# Editing a nanobody against ribosomal protein uL23

The target is the large ribosomal subunit protein uL23 N-terminal domain-containing protein from Heterotrichida.

Target sequence: MAGKPKPDAKKTSKVLKKGLHQRKHKKWTTVRFRRPETKVLPRKPKYARTSVAGKTRLDKFSTFLQPLATEKALKIIETFNTLVFLVDPHADKKQIKKYAEQLYNIKVTKVNTLIRPDGKKKAFIKISPEYEGVDIANKIGII

Starting nanobody, numbered sequentially along the chain: EVQLVESGGGVVQPGGSLRLSCVASRIIISHHATAWYRQTPGNQRDWLATIRRNGRTDYADSVKGRFTVSRDNAKNTVYLQMNSLRPEDTALYYCRDLKYGYWGQGTLVTVSS

Structure prediction before any mutation:
């Protein structure tokens, strides 16, 4: 039986054990590809992908299509201090509030919206108690 | 010319009450919404209460339950009843016609212990 070499067997054993501690590889047990998780880096482009900014889709003049003057809308103005408009379907509540305040020089408390069955958006613009919605409606020409 | 004249201001102890009056001329008060504001030194006028043409009332949270706005159409006058007054209610009080935006001259209310 050949003797072990005369270097320290304990050191040799540690080196061999260390070599056996290979990193574990992930094993794929499914036949389908699963997209691996990767580091998500923030986008830092070296140049703008367009030479000009995109156009602003809505402004205060294009957001409001028309005021509604139906009997129910007029009752809502009187009872709840709330103006009713048809607005662009892409307008959100924040845009509607901002542009109504700019256009009519009023304070808006809240905006509610719904989509009509015909696909147009109706906005209910509740005006601050410091303003009288009936007077604003008269200025617009609804009543 | 439309005129709004406030009256009823004065000095009162904390917890006391005052009633302010706003007498209108050259408009019919019942055909207009009327609001009460107050102004503390160095600040903008703060909205307090509104009485609408149809008689509905709205109040700022700071005064709700303590102040009451009312209207007497025969006297063409809007009232602000102020109860449970606090030192922070010390201000110059204004009425305002919301249709035309006219202001009164203001009446001073001082609440001090």
């Amino acid at each position: 039986m050949a003797g072990k070499p005369k270097p320290d067997a304990k050191k040799t054993s540690k080196v061999l054990k260390k070599g056996l501690h290979q990193r574990k590889h992930k094993k794929w047990t499914t036949v389908r590809f699963r997209r691996p998780e990767t580091k998500v880096l923030p986008r830092k482009p070296k140049y703008a992908r367009t030479s000009v900014a995109g156009k602003t889709r809505l402004d205060k003049f294009s957001t409001f299509l028309q005021p509604l003057a139906t009997e129910k809308a007029l009752k809502i103005i009187e009872t709840f201090n709330t103006l009713v408009f048809l607005v662009d379907p892409h307008a959100d509540k924040k845009q509607i509030k901002k542009y109504a305040e700019q256009l009519y020089n009023i304070k808006v408390t809240k905006v509610n919206t719904l989509i009509r069955p015909d696909g147009k958006k109706k906005a209910f613009i509740k005006i601050s108690p410091e303003y009288e919605g009936v007077d604003i409606a008269n200025k617009i020409g609804i009543i | 010319e439309v005129q709004l004249v406030e009256s009823g201001g004065g000095v009162v102890q904390p917890g006391g009450s005052l009633r302010l009056s706003c007498v209108a001329s050259r408009i019919i008060i019942s055909h207009h919404a009327t609001a009460w504001y107050r102004q503390t030194p160095g600040n903008q006028r703060d909205w307090l209460a509104t009485i609408r043409r149809n008689g509905r009332t709205d109040y700022a949270d700071s005064v709700k339950g303590r102040f009451t706005v009312s209207r007497d159409n025969a006297k063409n006058t809007v009232y602000l009843q102020m109860n449970s007054l606090r030192p922070e209610d010390t201000a110059l009080y204004y009425c305002r016609d919301l249709k035309y935006g006219y202001w009164g001259q203001g009446t001073l209310v001082t609440v001090s212990s």

All structures and binding effects here are predictions from computed models, not measurements.

## Round 1: aspartate 58 to serine, leucine 98 to proline

With Ser58 in CDR2 and Pro98 in CDR3, the nanobody ranks lower than the starting design. Asp58 and Leu98 rest against Pro129 and Glu130 in a target loop. Serine shortens one side chain and proline constrains the backbone; either could explain why the variant cannot be placed reliably.

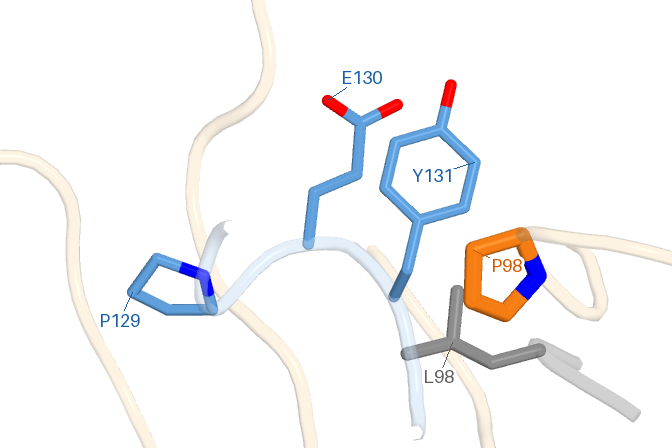
Leucine 98 to proline near target Pro129, Glu130 and Tyr131, with the old side chain gray, the new orange and the target blue. In every panel, a dashed line is a polar contact in that particular model; a bond that most other predictions lack is treated as absent in the text.

## Round 2: asparagine 54 to leucine

Leu54 in CDR2 is predicted to diminish binding sharply. Asn54 only grazes the target's helical Glu78, so the contacts hardly explain the loss. Leucine may suit these polar surroundings poorly.

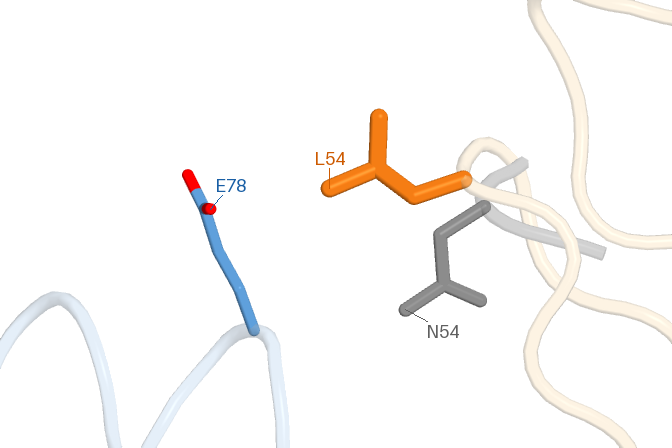
Asparagine 54 to leucine beside target Glu78.

## Round 3: arginine 52 to tyrosine

Tyr52 in CDR2 makes a poorer predicted binder. Arg52 lies against the target's Asn81 and forms a salt bridge with Glu132. Tyrosine substitutes a neutral, hydroxyl-tipped ring, and its contacts are uncertain. The starting design remains the running best.

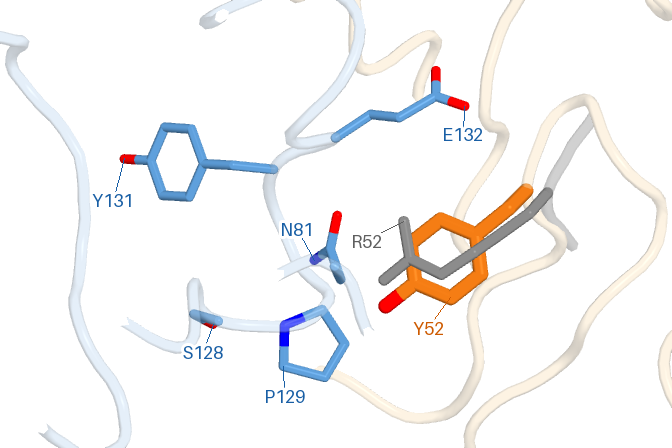
Arginine 52 to tyrosine near target Asn81, Pro129 and Glu132.

## Round 4: arginine 52 to phenylalanine

With Phe52, the modelled interaction gets much stronger, and this becomes the running best. The ring gives up the salt bridge but fits against the target's Asn81, Pro129 and Glu132. The binder's Thr50 now also leans on Pro129, while its Arg53 gains contact with Glu132, including a backbone hydrogen bond.

Since phenylalanine and tyrosine both remove the charge, tyrosine's problem is probably its hydroxyl, which may lack room or a partner.

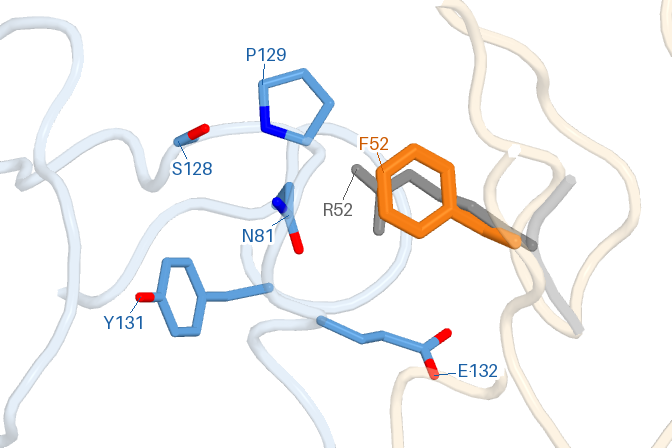
Arginine 52 to phenylalanine near target Asn81, Pro129 and Glu132.

## Round 5: arginine 56 to leucine, aspartate 58 to leucine

Leucines at CDR2 positions 56 and 58 rank far lower. Arg56 hydrogen-bonds to the backbone of the target's Thr79, and Asp58 touches Pro129. A leucine side chain cannot make that bond, a plausible cause, though the edits are not separated.

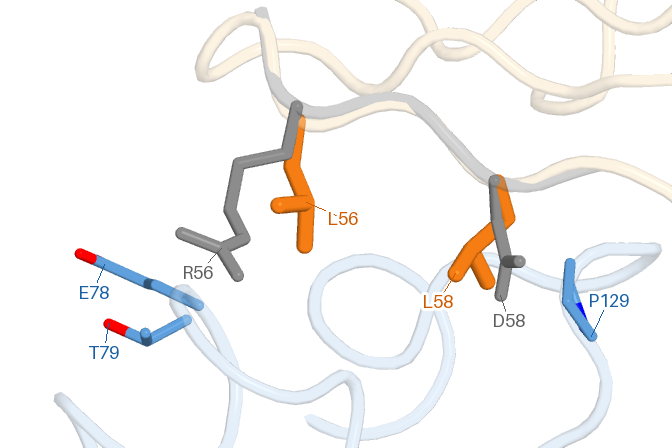
Both leucine edits, overlaid on the earlier pose, near target Glu78, Thr79 and Pro129.

## Round 6: threonine 50 to isoleucine, arginine 53 to tyrosine

Ile50 and Tyr53 in CDR2 give a much poorer predicted binder. Thr50 hydrogen-bonds to the target's Pro129 backbone, while Arg53 contacts Val134 and forms salt bridges with Glu132 and Asp135. The pair removes both a hydroxyl and a well-placed positive charge, and no dependable pose emerges.

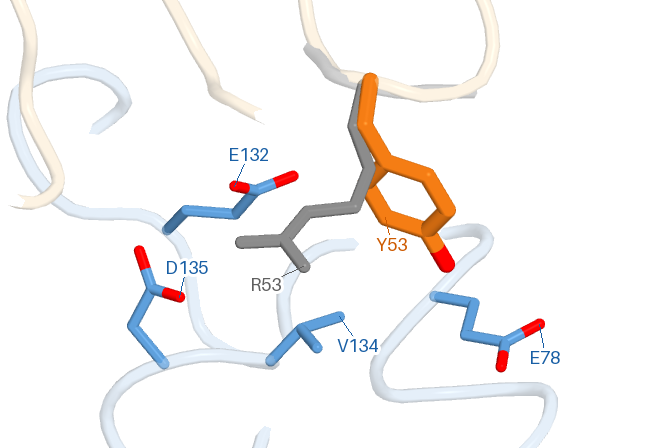
Arginine 53 to tyrosine, overlaid on the earlier pose, near target Glu132, Val134 and Asp135.

## Round 7: isoleucine 29 to valine, alanine 33 to glycine

Val29 and Gly33 in CDR1 are predicted to boost binding, and both join the running best. Neither residue at 29 touches the target consistently. Ala33 sits against the target's Glu132, whereas Gly33 hydrogen-bonds to it through the backbone; losing the methyl may let the glutamate approach. The binder's Arg96 also gains a hydrogen bond to the Glu130 backbone. The gain belongs to the pair, since neither edit is tested alone.

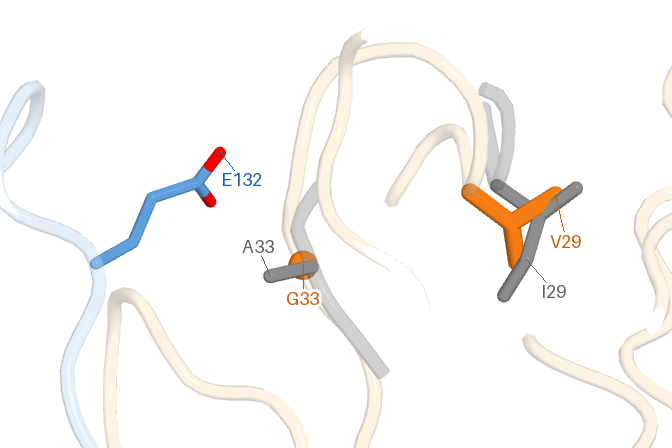
Alanine 33 to glycine and isoleucine 29 to valine, with target Glu132.

## Round 8: phenylalanine 52 to glutamine, asparagine 54 to histidine, aspartate 58 to serine

Gln52, His54 and Ser58 together leave the modelled interaction far weaker. They replace the Phe52 ring, Asp58 beside the target's Pro129, and Asn54, which now hydrogen-bonds to the Glu78 backbone. Losing the ring seems costly, but any of the three could contribute.

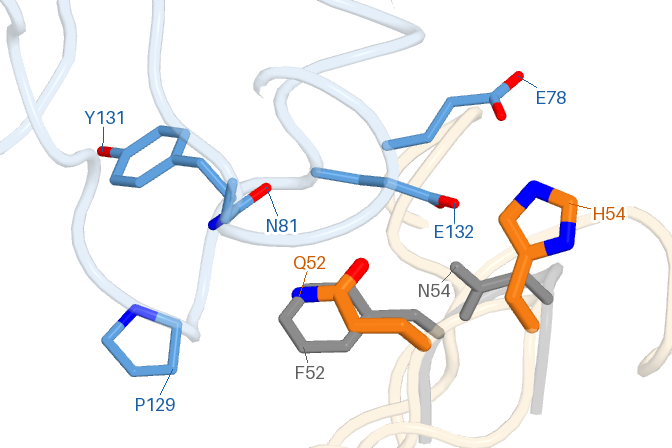
Phenylalanine 52 to glutamine and asparagine 54 to histidine near target Glu78, Asn81, Pro129 and Glu132.

## Round 9: histidine 32 to isoleucine, arginine 56 to glutamine, aspartate 58 to tyrosine

The combination of Ile32, Gln56 and Tyr58 ranks higher and becomes the running best. In CDR1, Ile32 just brushes the target's Glu132, as histidine does. Gln56 keeps the hydrogen bond to the Thr79 backbone, so that bond needs no positive charge. Tyr58 retains contact with Pro129, and the binder's Phe52 now reaches Tyr131 too. Aromatic rings often sit well against proline, which may help, though no edit is isolated.

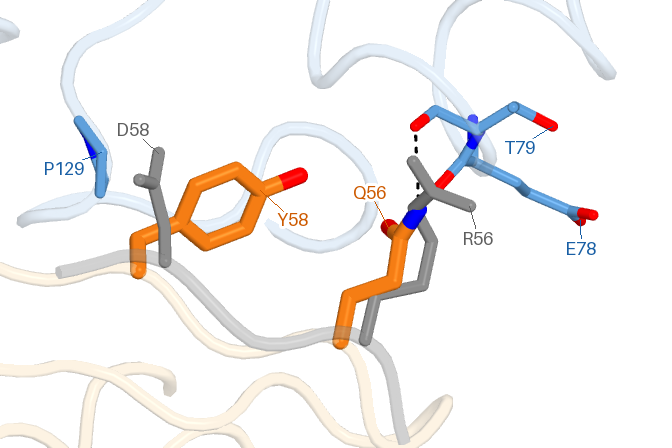
Arginine 56 to glutamine and aspartate 58 to tyrosine near target Glu78, Thr79 and Pro129.

## Round 10: glycine 33 to tyrosine, asparagine 54 to histidine

Predicted binding falls steeply with Tyr33 and His54. The original residues hydrogen-bond to the target's Glu132 and Glu78 backbone, respectively. A large ring could crowd the approach to Glu132, and histidine may not reproduce asparagine's geometry.

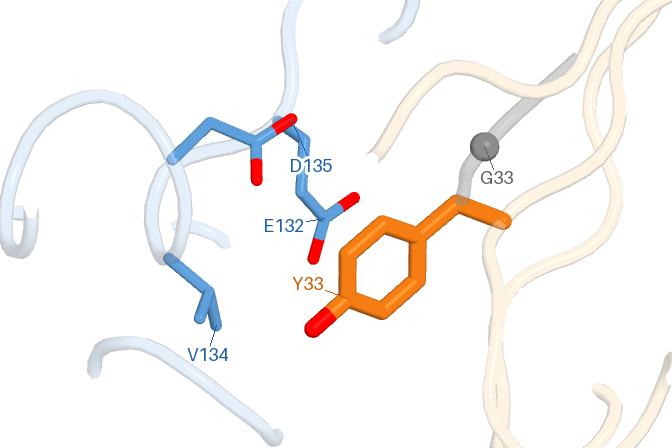
Glycine 33 to tyrosine near target Glu132, Val134 and Asp135.

## Round 11: leucine 98 to tyrosine

Tyr98 alone makes a far poorer predicted binder. Leu98 in CDR3 nestles against the target's Glu130, and the variant has no clear placement. The longer, more rigid side chain probably fits this spot badly.

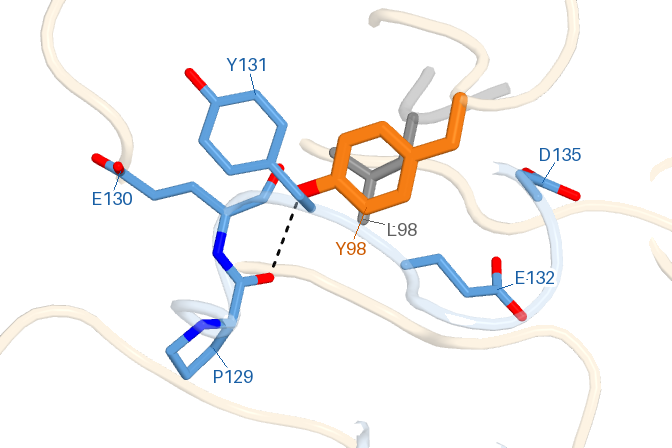
Leucine 98 to tyrosine near target Glu130, Tyr131 and Glu132.

## Round 12: phenylalanine 52 to tyrosine, arginine 96 to leucine, leucine 98 to tyrosine

The design carrying Tyr52, Leu96 and Tyr98 ranks far lower. Arg96 in CDR3 now only skims the target's Glu130, but Phe52 and Leu98 both lie against that loop. Each tyrosine has already fared poorly alone, so little can be inferred about Leu96.

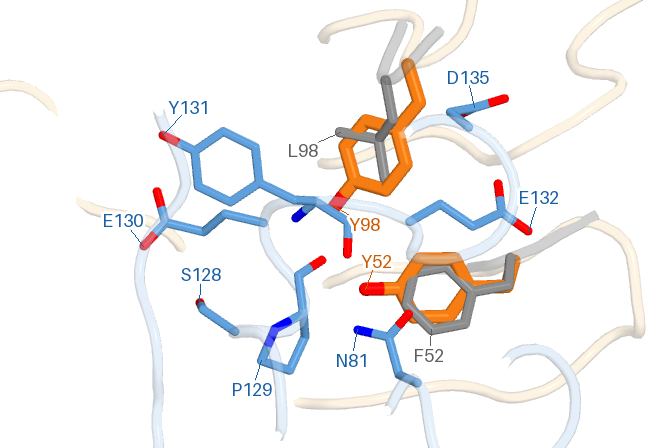
Both tyrosine edits, overlaid on the earlier pose, near target Asn81 and Pro129 through Glu132.

## Round 13: glycine 33 to proline, threonine 50 to serine, tyrosine 58 to glutamine

Pro33, Ser50 and Gln58 are predicted to diminish binding greatly. Proline lacks the backbone NH that glycine can offer the target's Glu132. The other edits strip a methyl and a ring from beside Pro129, although serine keeps a hydroxyl. Any of these losses could matter.

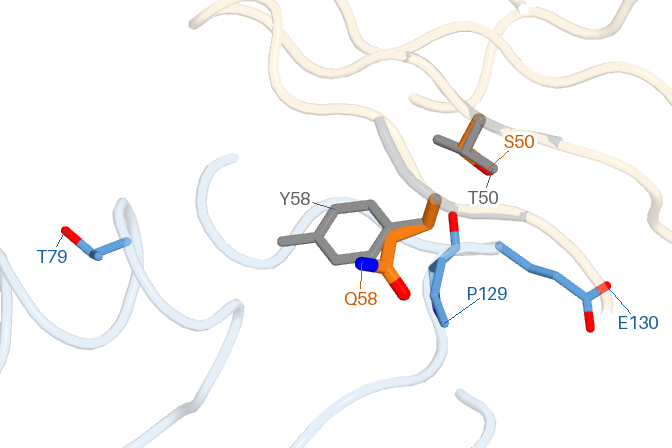
Tyrosine 58 to glutamine and threonine 50 to serine, overlaid on the earlier pose, near target Thr79, Pro129 and Glu130.

## Round 14: glycine 33 to serine, arginine 53 to tryptophan

The modelled interaction gets much weaker with Ser33 and Trp53. Both positions meet the target's Glu132. Serine adds a side chain where there is none, and tryptophan cannot replace Arg53's salt bridges to Glu132 and Asp135, probably leaving this acidic patch poorly matched.

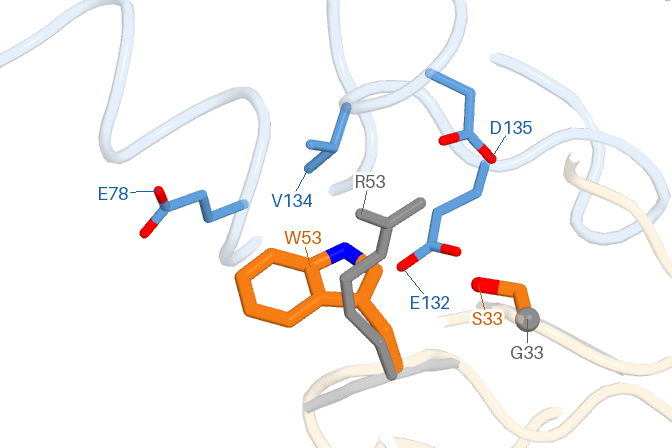
Arginine 53 to tryptophan and glycine 33 to serine, overlaid on the earlier pose, near target Glu132, Val134 and Asp135.

## Round 15: phenylalanine 52 to arginine, arginine 53 to lysine

Arg52 with Lys53 ranks far below the running best, and its placement is uncertain. The ring against the target's Pro129 and Tyr131 is gone, and lysine keeps arginine's charge without its broad hydrogen-bonding tip. Extra positive charge near Glu132 appears insufficient to compensate.

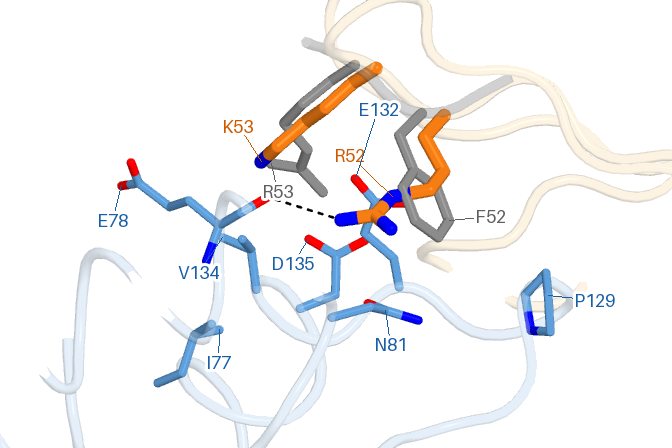
Phenylalanine 52 to arginine and arginine 53 to lysine near target Asn81, Pro129, Glu132 and Asp135.

## Round 16: threonine 34 to isoleucine, phenylalanine 52 to arginine, tyrosine 58 to aspartate

Ile34, Arg52 and Asp58 yield a much poorer predicted binder. Position 34 in CDR1 has no lasting target contact either way. Arg52 hydrogen-bonds to the target's Asn81 and Tyr131 backbone and forms a salt bridge with Glu132, but no longer touches Pro129. Asp58 stays against Pro129, and the binder's Leu98 gains contact with Glu132, while Gly33 loses its bond there. The new polar contacts apparently do not repay the loss of that bond and two rings, though Ile34 may also contribute.

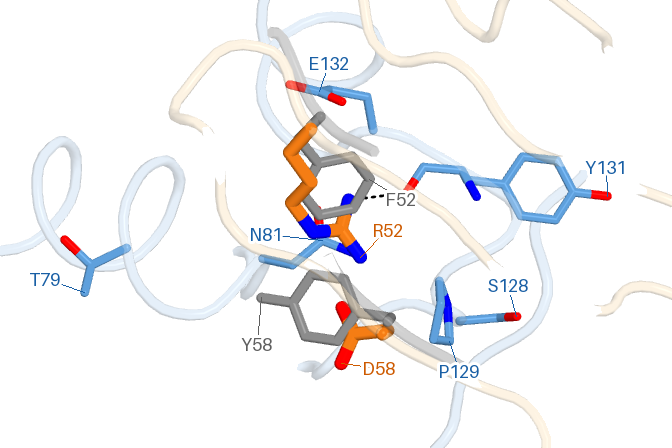
Phenylalanine 52 to arginine and tyrosine 58 to aspartate near target Asn81, Pro129, Tyr131 and Glu132.

## Round 17: phenylalanine 52 to proline, lysine 99 to alanine

Pro52 and Ala99 weaken the modelled interaction severely. Proline removes the aromatic contact with the target loop and may distort CDR2, while alanine shortens a CDR3 lysine that touches the target's Asp135. Their separate costs are unknown.

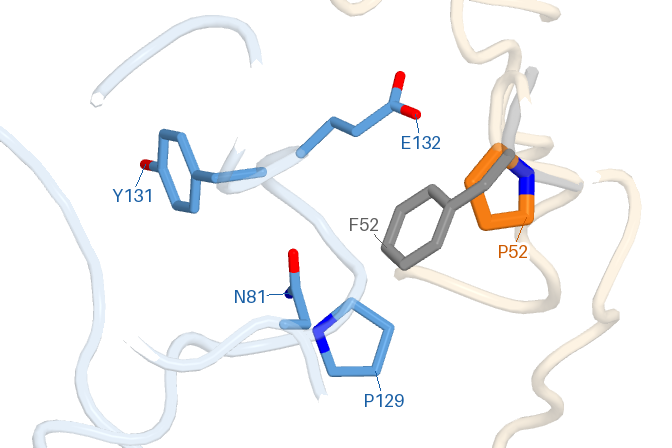
Phenylalanine 52 to proline, overlaid on the earlier pose, near target Asn81, Pro129, Tyr131 and Glu132.

## The resulting design and what the target wants

The best design overall comes from round 9 and carries Val29, Ile32, Gly33, Phe52, Gln56 and Tyr58. It ranks far above the start, with a confidently modelled interface.

Final sequence: EVQLVESGGGVVQPGGSLRLSCVASRIIVSHIGTAWYRQTPGNQRDWLATIFRNGQTYYADSVKGRFTVSRDNAKNTVYLQMNSLRPEDTALYYCRDLKYGYWGQGTLVTVSS

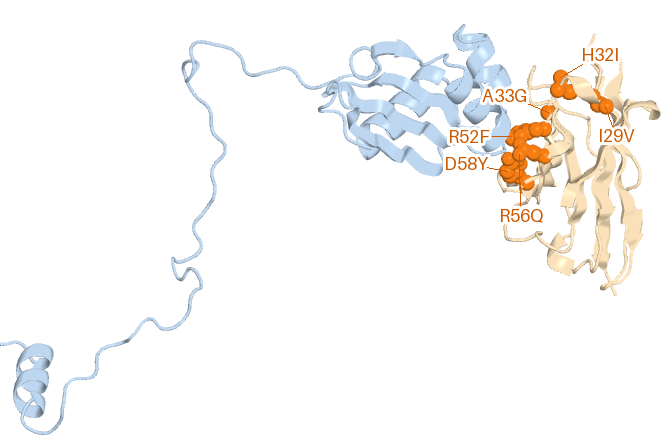
The final complex, with the target pale blue, the binder pale orange and side chains that differ from the start as orange spheres.

The predictions favor close packing around the target's Pro129 to Glu132 loop. The clearest preference is phenylalanine at binder position 52. Around it, Thr50, Tyr58 and framework Trp47 meet Pro129, while Trp47, Leu98 and framework Tyr37 meet Glu130. Thr50 and Tyr37 also supply hydrogen bonds.

Toward the target's acidic Glu132 and Asp135, the models favor glycine at binder position 33, arginine at 53 and lysine at 99. At the helical Glu78 and Thr79, they favor backbone hydrogen bonds from polar side chains such as the binder's Asn54 and Gln56. Apart from positions 52, 54 and 98, these preferences rest on combined edits or contacts alone.

Single edits argue against tyrosine or arginine in place of Phe52, leucine at 54 and tyrosine at 98. More tentatively, the predictions favor avoiding bulk or proline at 33 and keeping the positive charge at 53.